# Mutating a minibinder against the ATP synthase epsilon chain

Our target was the ATP synthase epsilon chain from Bifidobacteriaceae.

Target sequence: MVDKQVKTLRVSVVAARHPVWEGEAKFVVIPSVNGSMGILPGHEAVLALIDHGLVKVDDLKGERHVFNVTDGFFSVDSDHITIAVEHSCNVDKDGNVLPNANVI

Starting binder sequence: SIREIVAQLPRMSAEELRELIRALREVYRSERPPEEPARDLLAWFRSKGFDVSEPAVLEMVRLVQAQ

This is the structural model for those sequences.
């Protein structure tokens, strides 16, 4: 695969000083207070509020990671995404909390 | 720039992060001229020992208000 020519996002999901997830992604969906925002590589700088909802991270293997998040904000700058929230938990596609998925 | 703010996040306690998140939500709800909440937020950052510039804080406020 020619992954070196694919632009990617560097993502950090942080809750209470603990990384919840870190990794590379092709696309991220963020539940901002004004609705969902889709973020692709090259997105201009943004800082926006998160009320609550589902953060969705599409990794380089085509797998979607879903996080139920509350109160926070996110920023995008130079393809680096930081999502800082008070609470986060990993969920399946239906919104059910996944059993102890240890490590990202 | 916003990078100055993002760089401080790993240094924040859970309480400090909660305070920042709630302050930004108030900025979003209040619709005051951006210079006013930016001044308050800058003072807050400095009182906690976070080294951020006034232009970076003002940019943060403007981005939140434009949301």
């Amino acid at each position: 695969m020619v992954d070196k020519q694919v632009k990617t996002l560097r993502v950090s999901v942080v809750a209470a000083r603990h990384p919840v997830w870190e990794g590379e992604a092709k696309f991220v969906v963020i539940p901002s207070v004004n609705g969902s925002m889709g973020i692709l590589p090259g997105h201009e700088a943004v800082l926006a509020l998160i009320d609550h909802g589902l953060v969705k991270v599409d990794d380089l293997k085509g797998e979607r990671h879903v996080f139920n998040v509350t109160d926070g904000f996110f920023s995008v700058d130079s393809d680096h995404i930081t999502i800082a929230v008070e609470h986060s938990c990993n969920v399946d596609k239906d919104g059910n909390v996944l059993p102890n998925a240890n490590v990202i | 720039s916003i990078r100055e703010i993002v760089a401080q996040l790993p240094r924040m306690s859970a309480e400090e992060l909660r305070e920042l998140i709630r302050a930004l939500r108030e900025v979003y709800r209040s619709e005051r001229p951006p210079e006013e909440p930016a001044r308050d937020l800058l003072a807050w950052f400095r009182s906690k020992g976070f080294d951020v510039s006034e232009p970076a804080v003002l940019e943060m406020v403007r981005l939140v208000q434009a949301q």

Every structure and every verdict on binding here came from computation, not from experiment.

## 1. R11D and M12D

Against the parent sequence, our starting design, the R11D and M12D variant tied on predicted affinity. These binder positions, at the end of helix 1 and in the next loop, had only grazed the target's R17, and the aspartates merely brushed that residue and its neighbors. Elsewhere, the binder's R3 traded its salt bridge with target D77 for hydrogen bonds to D77 and H80. This edge of the interface apparently tolerated negative charge, but we kept the parent sequence.

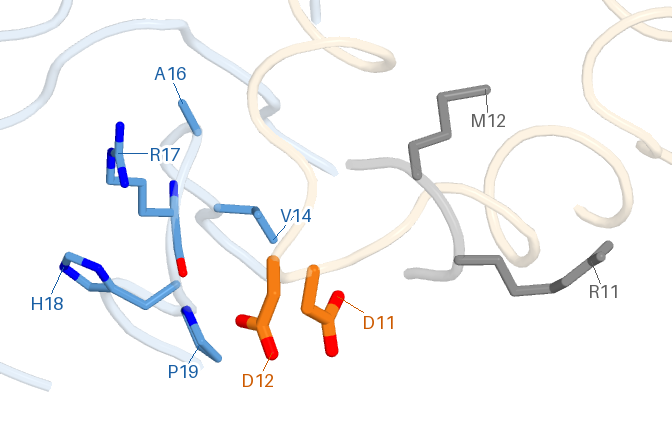
R11D and M12D near target residues V14 and A16 to P19, with the old binder laid onto the new pose, old side chains in gray, new ones in orange and target residues in blue. Dashes in these pictures mark polar contacts in a single prediction; a bond that most other predictions lack is treated as absent in the text.

## 2. R25L

In the R25L variant, the predicted interaction with the target was greatly weakened. From helix 2, the arginine had made a salt bridge with target D71 and a hydrogen bond to the backbone of target I50. A leucine side chain can do neither, which may explain the loss, although the variant could not be placed reliably on the target.

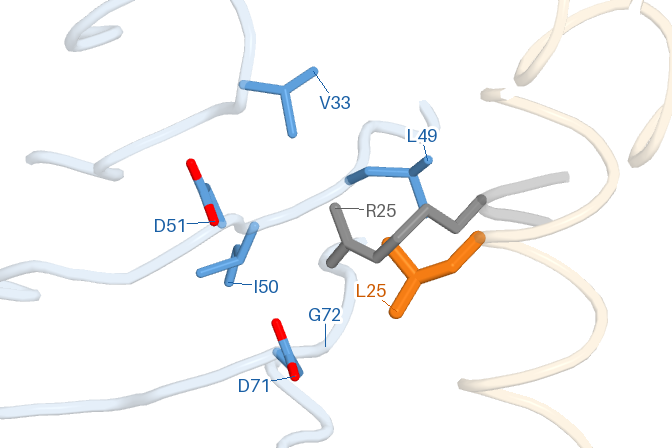
R25L beside target residues L49, I50, D51 and D71.

## 3. R18Y and Q67L

The computed effect of R18Y and Q67L on affinity was detrimental. On helix 2, tyrosine rested against target E86 as arginine had. At the binder's tail, leucine kept contact with target A48 and L49 but lost V33, along with the hydrogen bonds to N34 and the L49 backbone. The binder's Y28 also lost its hydrogen bond to target N34. That made the tail the likelier culprit, though neither mutation was tested alone.

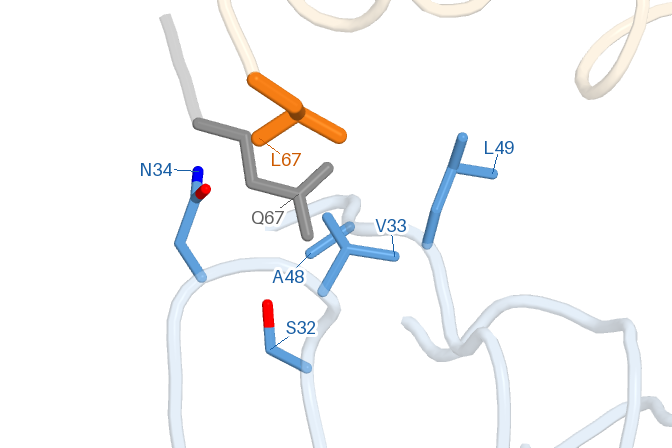
Q67L among target residues V33, N34, A48 and L49.

## 4. M12I and Y28H

When the M12I and Y28H variant was set against the parent sequence, its modelled binding was about the same. Isoleucine in the loop found no lasting partner. On helix 2, the smaller histidine ring still lay against target L49, but lacked tyrosine's contact with V33 and its hydrogen bond to N34. Those interactions seemed dispensable here, and the parent sequence stayed.

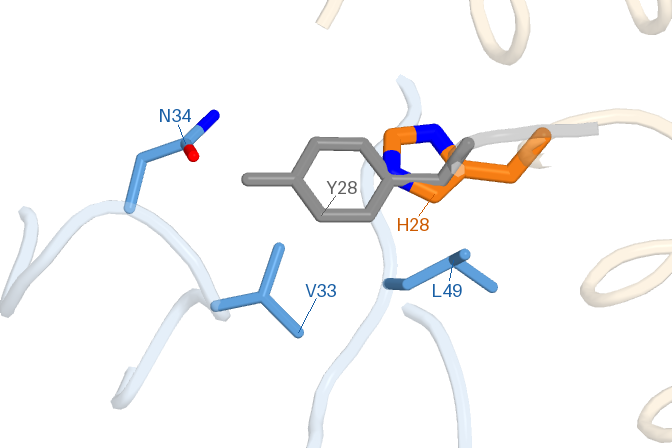
Y28H with target residues V33, N34 and L49.

## 5. A14L and Q67R

On this prediction, A14L with Q67R would make binding weaker. Leucine on helix 2 kept alanine's contact with target A16 and reached I104. Arginine at the tail, however, only skimmed target N34, giving up glutamine's hydrogen bonds and its packing against V33, A48 and L49. Again we might suspect position 67, but the mutations came together, and other contacts shifted too.

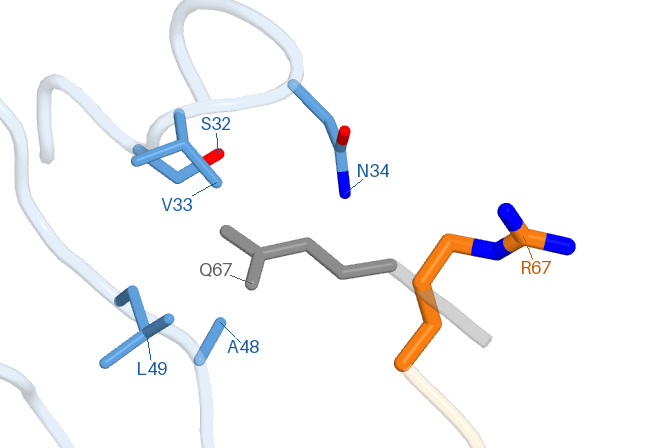
Q67R near target residues V33, N34, A48 and L49.

## 6. V6L and A14D

Against the parent sequence, V6L with A14D came out even on predicted affinity. On helix 1, valine had hardly reached target S75 and T82, and the longer leucine settled against both. The aspartate met target A16 and R17. Meanwhile, the binder's L17, V64 and Q67 lost contact with target A84, L49 and V33, respectively. Perhaps gains and losses cancelled; neither mutation was kept from this trial.

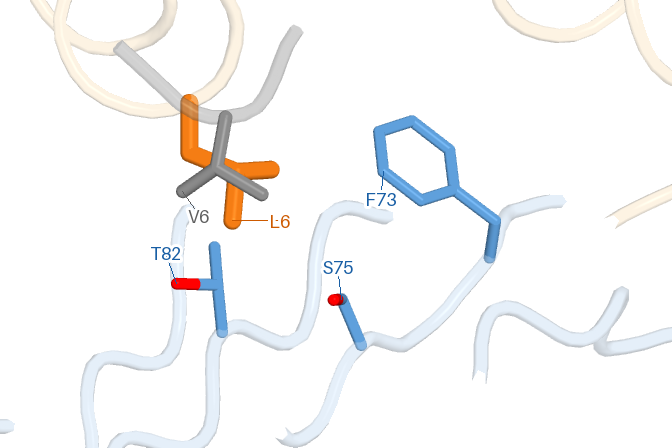
V6L facing target residues F73, S75 and T82.

## 7. L9I and M12E

In the L9I and M12E variant, the modelled interaction was preserved. Isoleucine on helix 1 took over leucine's hydrophobic contact with target F73, while glutamate in the loop made no persistent contact. The binder's R3 exchanged its salt bridge with target D77 for a hydrogen bond to H80. We stayed with the parent sequence.

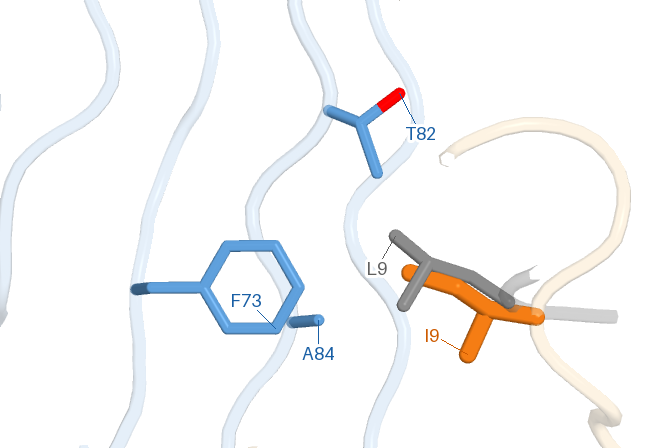
L9I beside target residues F73, T82 and A84.

## 8. L24E

The predicted effect of L24E on affinity was severely detrimental. This helix 2 leucine had rested on the ring of target F73. With glutamate there, no trustworthy bound arrangement emerged, so we had no new contacts to read. The likely problem was the cost of stripping water from a charge to put it against a hydrophobic surface.

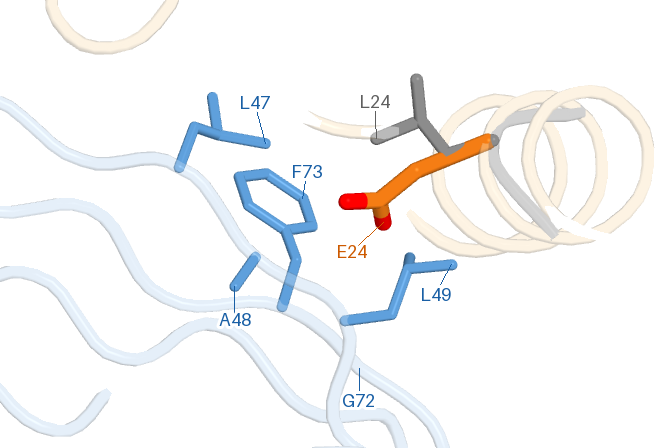
L24E, with the variant laid onto the earlier design's pose, near target residues L47, L49 and F73.

## 9. R3K and S13T

Set against the parent sequence, the R3K and S13T variant was essentially indistinguishable in computed binding. Lysine on helix 1 kept the positive charge but lost the salt bridge, only grazing target D77 and S78. Threonine in the loop, like serine, just brushed target R17. That salt bridge seemed to matter little, and the parent sequence stood.

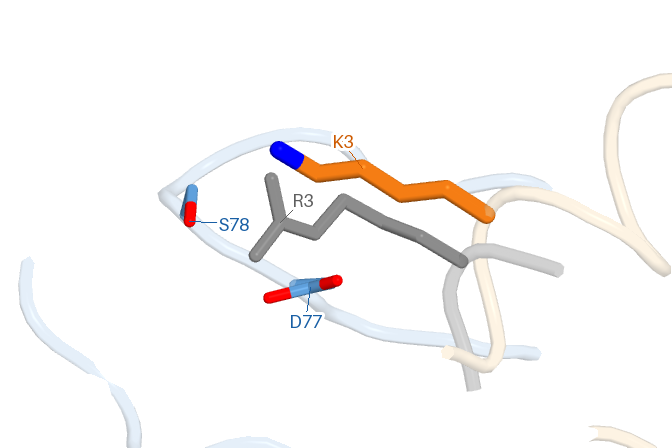
R3K next to target residues D77 and S78.

## 10. L24K and R25K

On this prediction, L24K with R25K would make binding much weaker. The original pair had supplied packing against target F73 and polar links to D71 and I50, whereas the variant had no dependable placement. Recalling L24E, we could infer that position 24 disliked either charge, though this trial could not separate that from the effect of R25K.

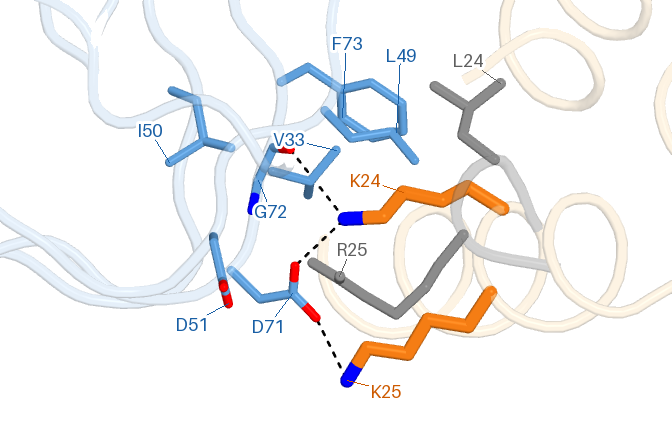
L24K and R25K with target residues L49, I50, D71 and F73.

## 11. L17W

Against the parent sequence, L17W lost on predicted affinity. Leucine on helix 2 had contacted target A84, and tryptophan extended along that strand to V85 and E86. But the binder's A14 and L20 came away from target A16 and F73, and its E59 moved close to the like charge of target D77. The bulky ring may have bought local contact at the expense of the overall fit.

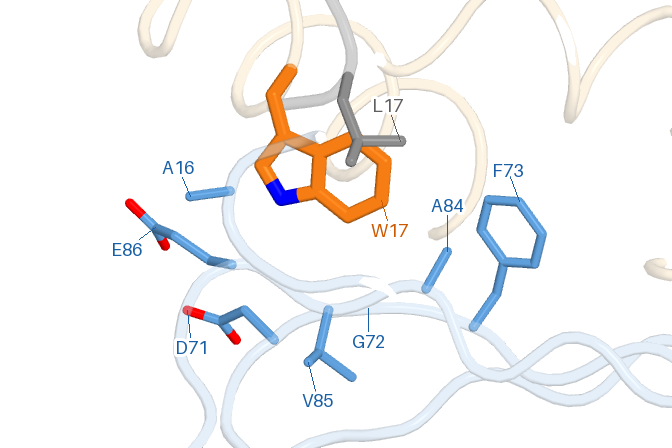
L17W alongside target residues F73, A84, V85 and E86.

## 12. L9F and L24I

In the L9F and L24I variant, the computed interaction was weakened. Both positions still touched target F73, with phenylalanine adding T82 and isoleucine adding L49. Yet the binder's I2, A14 and L17 lost their contacts with target L47, A16 and A84. Shape, then, probably mattered as well as hydrophobicity, though we could not blame either mutation individually.

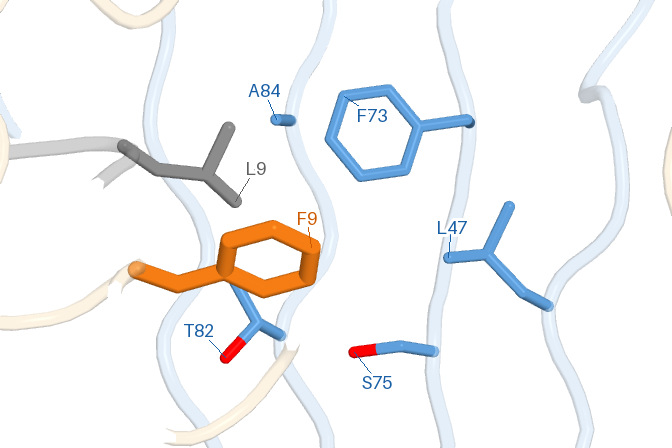
L9F among target residues L47, F73, T82 and A84.

## 13. R3H and L20I

For R3H with L20I, no real effect on affinity was predicted. Histidine stayed against target D77, with a hydrogen bond replacing the salt bridge. On helix 2, isoleucine scarcely reached target F73, where leucine had packed. Both original interactions appeared to be secondary, and we kept the parent sequence.

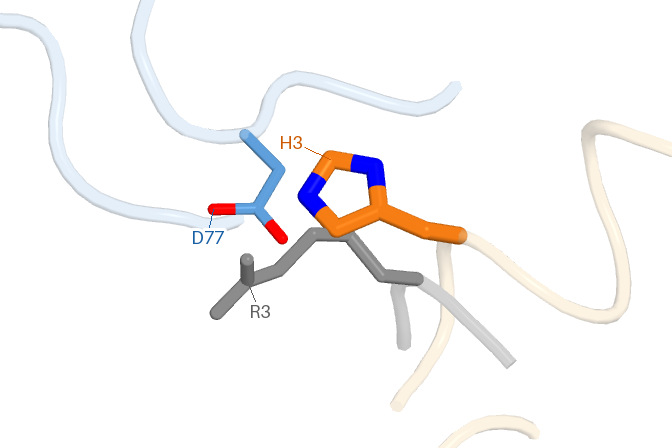
R3H beside target residue D77.

## 14. L9I

When L9I alone was compared with the parent sequence, its modelled binding was much the same. Isoleucine lay against target F73 just as leucine had, and no other contacts changed. The site evidently accepted either branching pattern at this size, and leucine stayed.

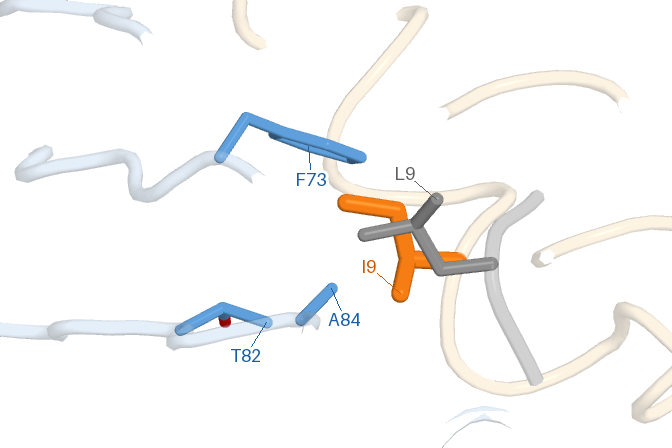
L9I with target residues F73, T82 and A84.

## 15. L17F and R25K

On this prediction, L17F with R25K would leave binding about where it was. Phenylalanine spread from target A84 to V85 and E86, while the binder's A14, L20 and I21 each lost some packing. Lysine kept the salt bridge to target D71 but dropped the hydrogen bond to the I50 backbone. Its acceptability here pointed toward L24K as the main trouble in trial 10. The parent sequence was unchanged.

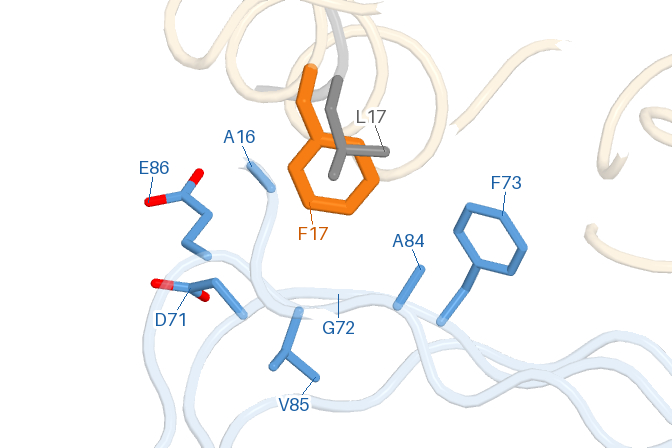
L17F near target residues A84, V85 and E86.

## 16. V6L and L17F

Against the parent sequence, the V6L and L17F variant won on predicted affinity. Where valine had made only glancing contact, leucine fitted against target F73, S75 and T82. Phenylalanine reached beyond target A84 to G72, V85 and E86. The binder's R18 also gained a salt bridge with target E86, although its A14, L20 and I21 each gave up some packing.

Both larger side chains plausibly covered the target's strands more fully. Each had appeared earlier in a tie, so either they worked together or their earlier partners had masked a benefit. We carried both forward as the new parent sequence.

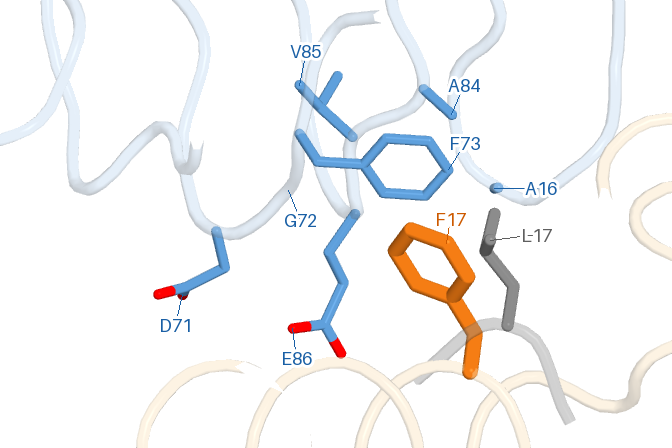
L17F with target residues G72, A84, V85 and E86.

## 17. V64L

In the V64L variant, the predicted interaction was strengthened relative to the new parent sequence. In that parent, valine on helix 4 had only skimmed target L47 and L49. Leucine nestled against both, and against A48, probably because its extra length closed a gap over this hydrophobic strand. The binder's L24 and M60 also gained contact with target F73, and its L63 with target A45. A salt bridge from binder R25 to target D51 was lost, as was the hydrogen bond from binder Q67 to target L49. We kept V64L.

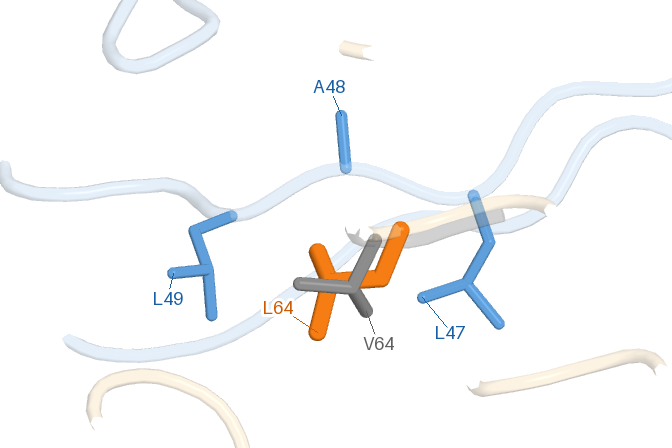
V64L facing target residues L47, A48 and L49.

## What this target wanted

The best design carried V6L, L17F and V64L. Its predicted binding was far better than the starting design's, and its interface was modelled with confidence.

Final sequence: SIREILAQLPRMSAEEFRELIRALREVYRSERPPEEPARDLLAWFRSKGFDVSEPAVLEMVRLLQAQ

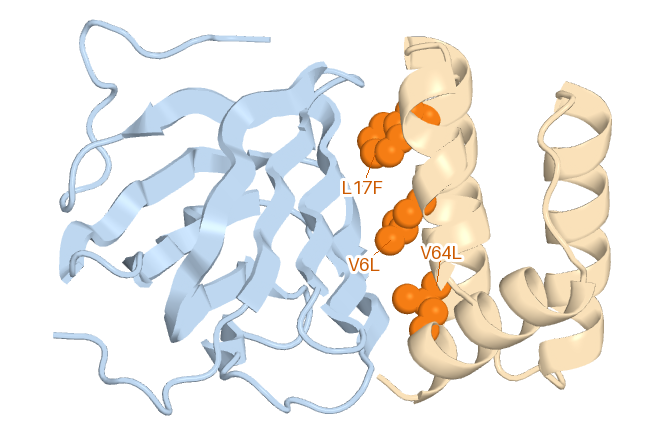
The whole final complex, with the target in pale blue, the binder in pale orange and the V6L, L17F and V64L side chains as orange spheres.

So what should we take away? The predictions favored a well-fitted hydrophobic cover over the target's strands. The binder's L6, L9, I21, L24 and M60 surrounded target F73, its F17 lay along target A84 to E86, and its L63 and L64 covered the region around target L47. Leucine at 6 paired with phenylalanine at 17 was favored, as was leucine at 64.

Around that core, the predictions favored a positive side chain at binder position 25, facing target D71, and probably glutamine at 67, although its hydrogen bonds were absent from the final model. Binder positions 3 and 11 to 13 tolerated the substitutions tried, with no predicted gain.

The changes to avoid, on these predictions, were above all a charge at binder position 24 and the loss of the positive charge at 25, followed by tryptophan at 17 and the pairing of L9F with L24I.